# Editing an antibody against a chemoreceptor zinc-binding domain

The target was a chemoreceptor zinc-binding domain-containing protein from the Bacteroidota/Chlorobiota group.

Target sequence: MVTKEAIDAALSAHAQWKKRLQDAATNGQSDFEVEIVKKDNECQFGKWLSSLSQEEKNSEDYQKIKTVHAEFHTIAGEILKLAISGQKTDAMKMLEFGGQYGVSTGKLVLALNSWKSKL

Starting antibody, numbered sequentially along each chain: VH: QVQLQQPGAELVKPGASVKLSCKASGYTFTSYNMNWVKQRPGQGLEWIGNIYPRDGGTNYNEKFKRKATLTVDTSSSTAYMQLSSLTSDDSAVYYCVRPGEHNNYLRYWGQGTLVTVSA VL: DIVMTQAAPSVSVTPGESVSISCRSSKSLTDMFGISLLYWFLQRPGQSPQLLIYRASSRASGVPDRFSGSGSGTAFTLRISRVEAEDVGVYYCLQKFDSPITFGAGTKLELK

All structures and effects on binding here are computational predictions, not measurements.

## Round 1: heavy S31N and N104V

Heavy Ser31 grazed target Lys88, and heavy Asn104 grazed target Gln29. Introducing S31N and N104V gave looser predicted binding than the start. The variant had no reliable pose, and such faint contacts do not explain the loss.

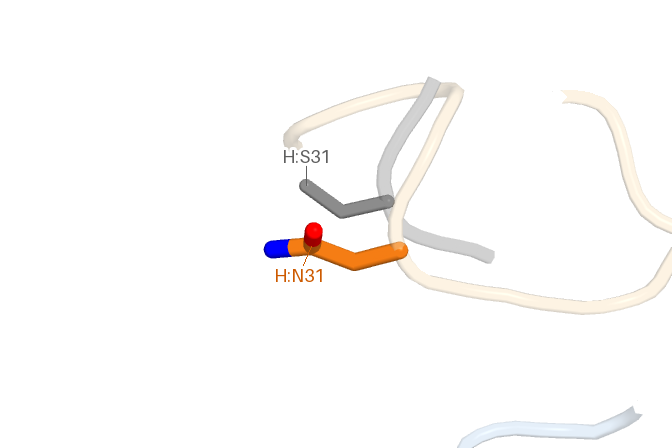
Heavy S31N laid onto the earlier pose, with the old side chain gray, the new one orange, and no target residue (blue in later close-ups) near enough to draw. Here and below, any dashes link polar atoms that lie close in one sampled model; the text follows the consensus of the predictions, so the two can differ.

## Round 2: light L37D and R55N

Light Leu37 rested against target Asp31 and Phe32, while light Arg55 hydrogen-bonded to that aspartate's backbone. L37D with R55N was computed to be strongly affinity-reducing. No dependable pose emerged. Adding negative charge and removing positive charge beside a target aspartate may have been unfavorable.

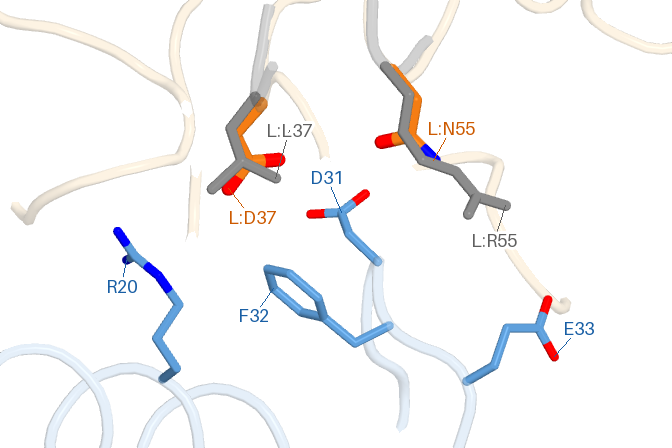
Light L37D and R55N on the earlier pose, with target Arg20, Asp31, Phe32 and Glu33.

## Round 3: heavy H102N

Heavy His102 hydrogen-bonded to target Glu33. Judged against the starting design, H102N greatly diminished predicted binding. The pose became uncertain, but this lone edit suggests that asparagine could not match histidine's reach or ring shape.

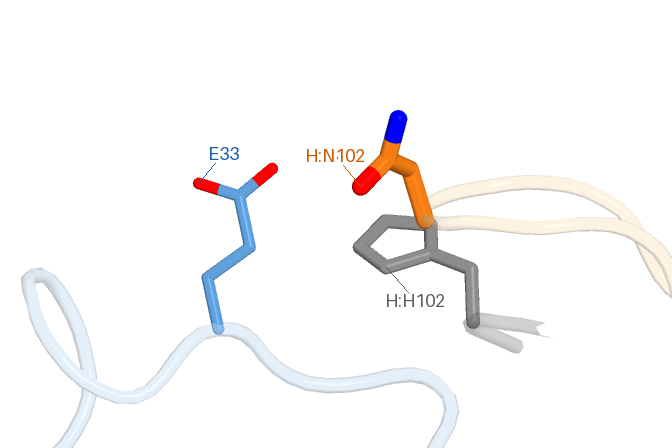
Heavy H102N with target Glu33.

## Round 4: heavy P99H and N103K

Heavy Pro99 lay against target Gln29, and heavy Asn103 brushed target Ser30 and Asp31. After P99H and N103K, the binder showed a large predicted gain in affinity, and both edits were kept.

His99 now leaned on target Asn27. Lys103 hydrogen-bonded to target Gln29 and Ser30, contacted Asp31 and formed a salt bridge with Glu33. A long, positive side chain plausibly suited this acidic loop, though neither edit was tested alone.

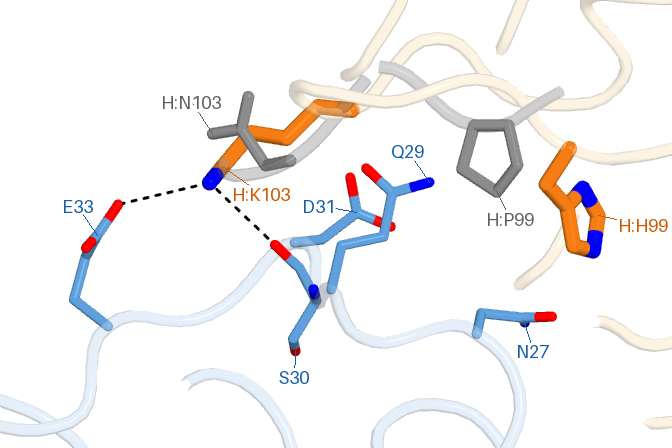
Heavy P99H and N103K with target Asn27, Gln29, Ser30, Asp31 and Glu33.

## Round 5: heavy K103R and light F33L

Heavy Lys103 held that loop, while light Phe33 nestled among target Trp17, Phe32, Ile36, Val37, Glu42, Cys43 and His73. The K103R and F33L variant's affinity was estimated to be far below the best design so far.

Arg103 kept the salt bridge but lost the backbone bond to target Gln29. Leu33 no longer reached target Glu42 or His73, perhaps underfilling the pocket. Either change could have been responsible.

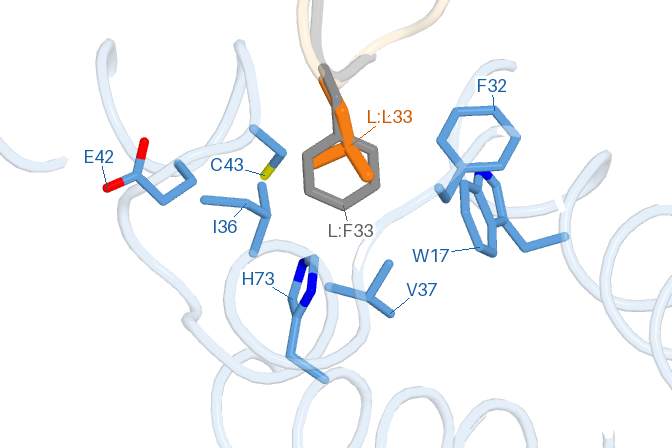
Light F33L with target Trp17, Phe32, Glu42, His73 and neighbors.

## Round 6: heavy G57N and light S99Y

Neither heavy Gly57 nor light Ser99 touched the target consistently. Introducing G57N and S99Y tightened predicted binding, and both were carried forward.

Asn57 still made no lasting contact, but Tyr99 reached target Lys19, and heavy Tyr105 gained a hydrogen bond to target Asp31. The new ring may have covered surface that serine could not, although its effect was not isolated.

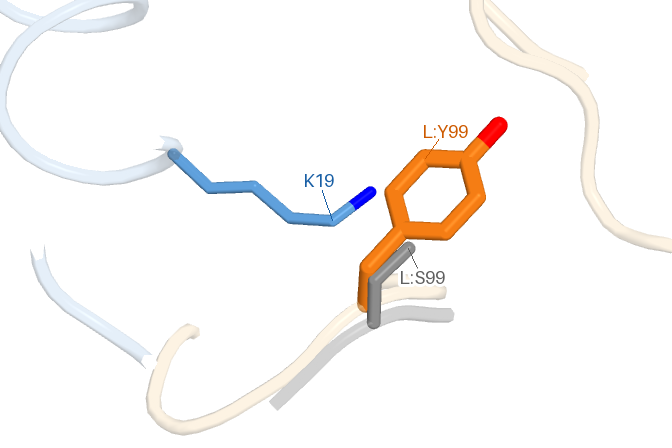
Light S99Y with target Lys19.

## Round 7: light D31V and F33M

Light Asp31 hydrogen-bonded to target Trp17, touched Phe32 and formed a salt bridge with Arg20. Light Phe33 filled its pocket. D31V with F33M was classed as sharply affinity-reducing in the model, with no trustworthy pose. Valine cannot make those polar bonds, and flexible methionine may have replaced the ring poorly.

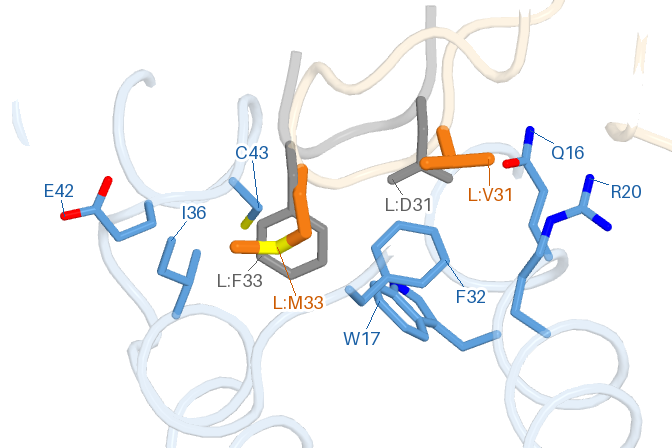
Light D31V and F33M with target Trp17, Arg20, Phe32 and neighbors.

## Round 8: heavy E101N

Heavy Glu101 only skimmed target Gln29. Judged against the best design so far, E101N greatly weakened predicted binding.

Asn101 made no stable contact. Heavy Gly100 and Lys103 lost their backbone bonds to target Gln29, and heavy Tyr105 lost its bond to target Asp31. Glu101 may therefore have helped shape the heavy chain's third binding loop.

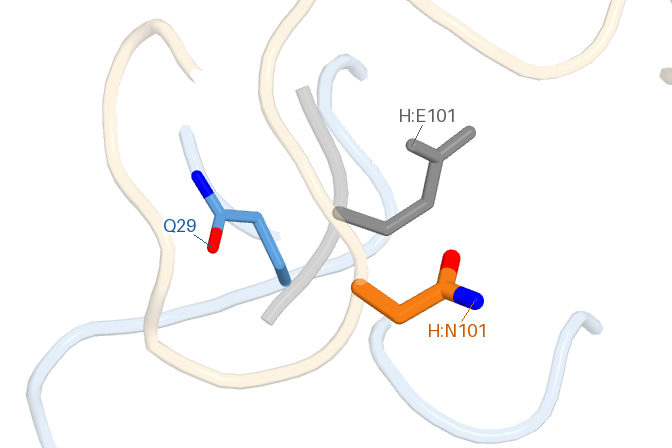
Heavy E101N with target Gln29.

## Round 9: heavy G100S and light I35V

Heavy Gly100 bonded through its backbone to target Gln29, and light Ile35 pressed against target Phe32. After G100S and I35V, the binder showed a steep loss in predicted affinity.

Both contacts vanished, along with hydrogen bonds from heavy Asn33, Lys103 and Tyr105. Serine may have distorted the loop, and valine may have been too short.

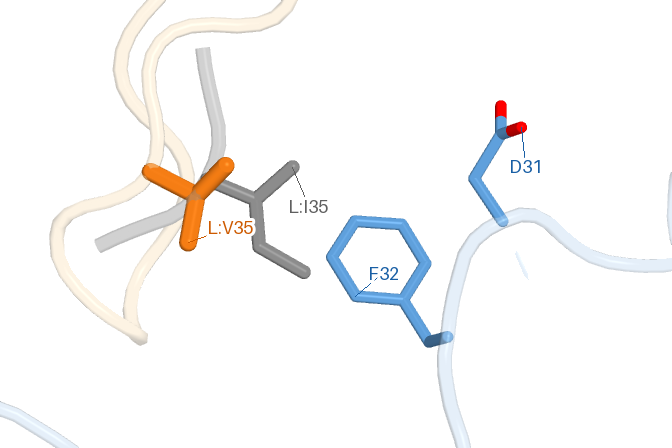
Light I35V with target Asp31 and Phe32.

## Round 10: heavy R54G

Heavy Arg54 lightly touched target Lys88 and Thr89. The R54G variant's affinity was estimated to be higher than that of the best design so far, so the edit stayed.

Gly54 made no persistent contact. Removing a bulky positive group near the target's lysine may have relieved repulsion or crowding.

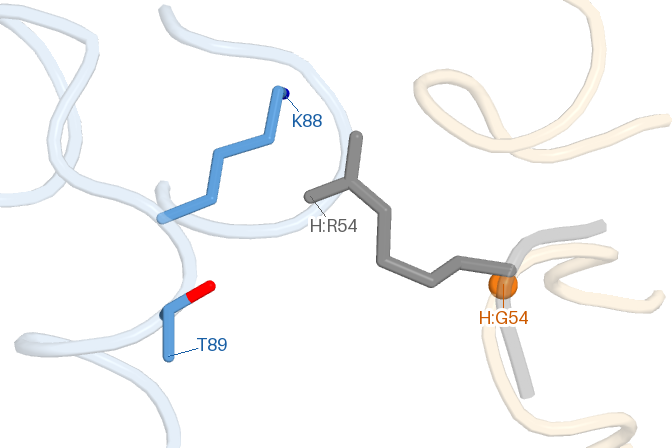
Heavy R54G with target Lys88 and Thr89.

## Round 11: heavy Y52K and light F33Y

Heavy Tyr52 sat against target Thr26, and light Phe33 occupied the pocket by target Trp17. Introducing Y52K and F33Y made predicted binding much looser. No convincing pose remained. Lysine gave up a flat packing surface, while tyrosine's hydroxyl may have crowded the pocket.

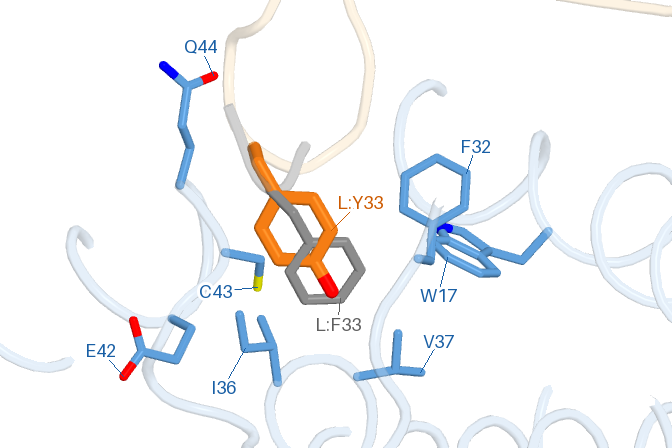
Light F33Y with target Trp17, Phe32, Ile36, Val37 and neighbors.

## Round 12: heavy G100Y and light D31N

Heavy Gly100 bonded to target Gln29, while light Asp31 engaged target Trp17, Arg20 and Phe32. G100Y with D31N was predicted to be strongly affinity-reducing, and the pose was unresolved. The heavy loop may not have tolerated a side chain at position 100, and asparagine lacked the charge to pair with target Arg20.

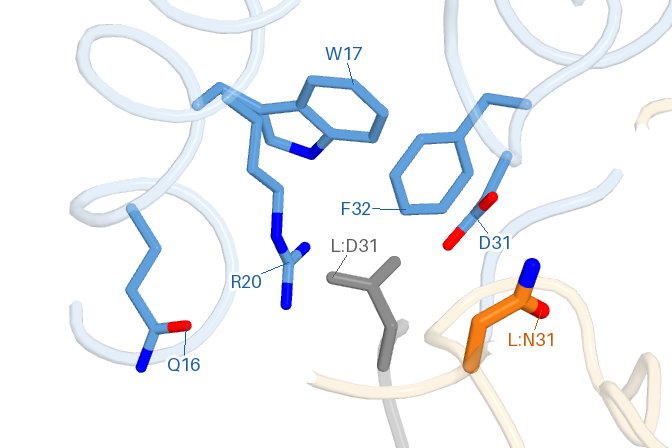
Light D31N with target Gln16, Trp17, Arg20, Asp31 and Phe32.

## Round 13: light F33L and Y39F

Light Phe33 sat in its pocket, and light Tyr39 hydrogen-bonded to target Asp31. Against the best design so far, F33L with Y39F greatly diminished computed binding. The model offered no firm pose. A smaller pocket residue and a missing hydroxyl could each have contributed.

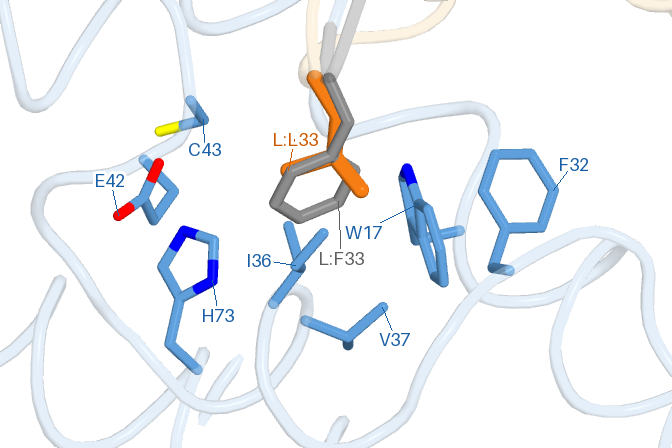
Light F33L with target Trp17, Phe32, Cys43, His73 and neighbors.

## Round 14: heavy Y52N

Heavy Tyr52 rested on target Thr26. After Y52N, the binder showed a large drop in predicted affinity.

Asn52 still touched that threonine, but heavy Asn33 lost its hydrogen bond to it, and light Asp31 stopped packing against target Trp17. The tyrosine ring may have helped seat the whole antibody.

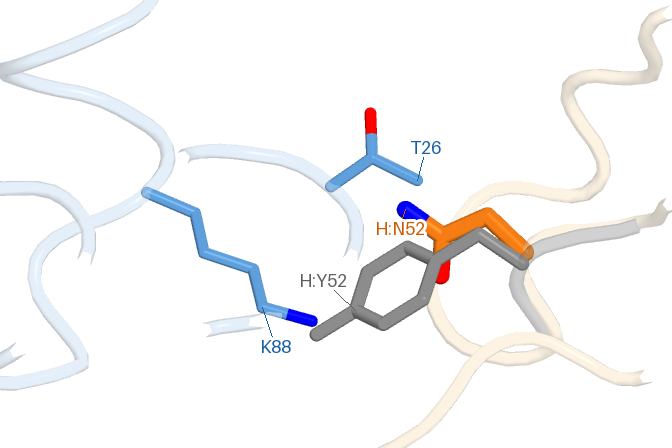
Heavy Y52N with target Thr26 and Lys88, the old binder laid onto the new pose.

## Round 15: light D31E and F97N

Light Asp31 bonded to target Trp17 and Arg20. Light Phe97 lay against target Gln16 and bonded to Arg20 through its backbone. The D31E and F97N variant's affinity was estimated to be close to that of the best design so far, which stayed in place.

Glu31 lost the Trp17 contacts and the salt bridge but still touched target Arg20 and Phe32. Asn97 added hydrogen bonds to target Gln16 and Arg20, and light Lys96 and Asp98 also gained polar contacts. These changes may have balanced out.

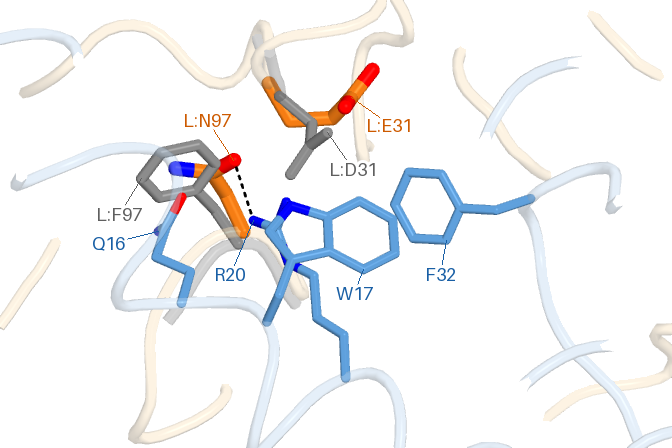
Light D31E and F97N with target Gln16, Trp17, Arg20 and Phe32.

## Round 16: heavy D55Y and light F97Q

Heavy Asp55 grazed target Met92, and light Phe97 contacted target Gln16 and Arg20. Introducing D55Y and F97Q gave far looser predicted binding.

Tyr55 settled against target Met92. Gln97 added a bond to target Arg20 but left Gln16. Light Asp31 also lost target Trp17, and heavy His102 lost its backbone bond to target Gln29. The new contacts may have shifted the antibody unfavorably.

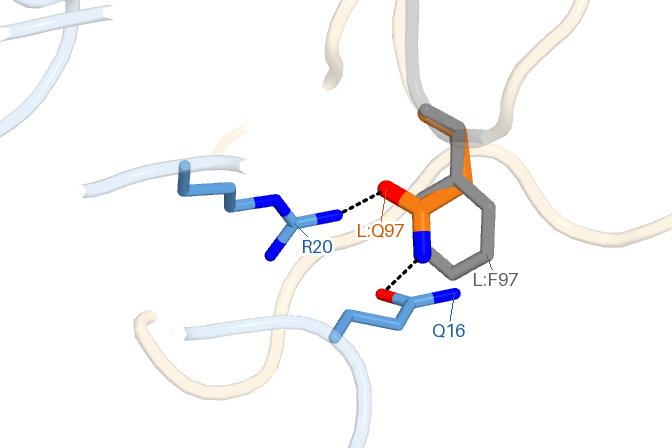
Light F97Q with target Gln16 and Arg20.

## The best design

The round 10 design was best overall, with a confidently modelled interface and far better predicted binding than the start. It carried heavy R54G, G57N, P99H and N103K, plus light S99Y.

Final sequence: VH: QVQLQQPGAELVKPGASVKLSCKASGYTFTSYNMNWVKQRPGQGLEWIGNIYPGDGNTNYNEKFKRKATLTVDTSSSTAYMQLSSLTSDDSAVYYCVRHGEHKNYLRYWGQGTLVTVSA VL: DIVMTQAAPSVSVTPGESVSISCRSSKSLTDMFGISLLYWFLQRPGQSPQLLIYRASSRASGVPDRFSGSGSGTAFTLRISRVEAEDVGVYYCLQKFDYPITFGAGTKLELK

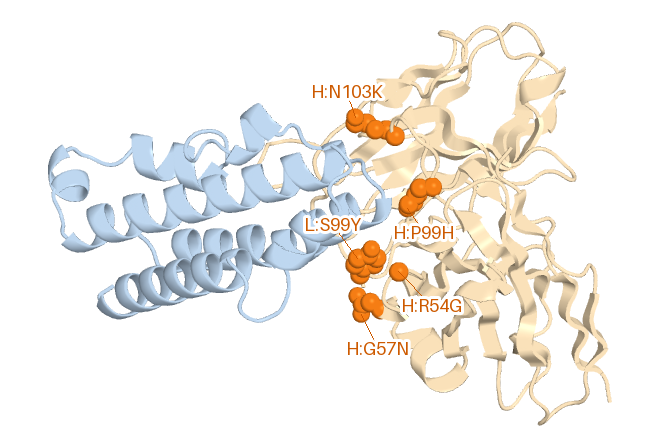
The final complex, with the target pale blue, the binder pale orange and the changed side chains as orange spheres.

## What this target wants

The predictions favor phenylalanine at light 33, in the pocket around target Trp17, with light Met32 packed alongside. Every replacement of Phe33 fared badly, though always with another edit. They also favor hydrophobic light Ile35 and Leu37 against target Phe32, hydrogen-bonding light Tyr39 and Arg55 at target Asp31, and an acidic light 31 near target Arg20. Light Tyr99 extended the interface to target Lys19 and Asp23.

On the heavy chain, they favor Gly100, Glu101, His102 and Lys103 along the target's Gln29 to Glu33 loop, an aromatic ring at 52 against target Thr26, and glycine over arginine at 54.

The changes to avoid, by these predictions, are shrinking the packing residues, adding negative charge beside target Asp31 and disturbing heavy 100 to 102, where even a residue that hardly touched the target mattered.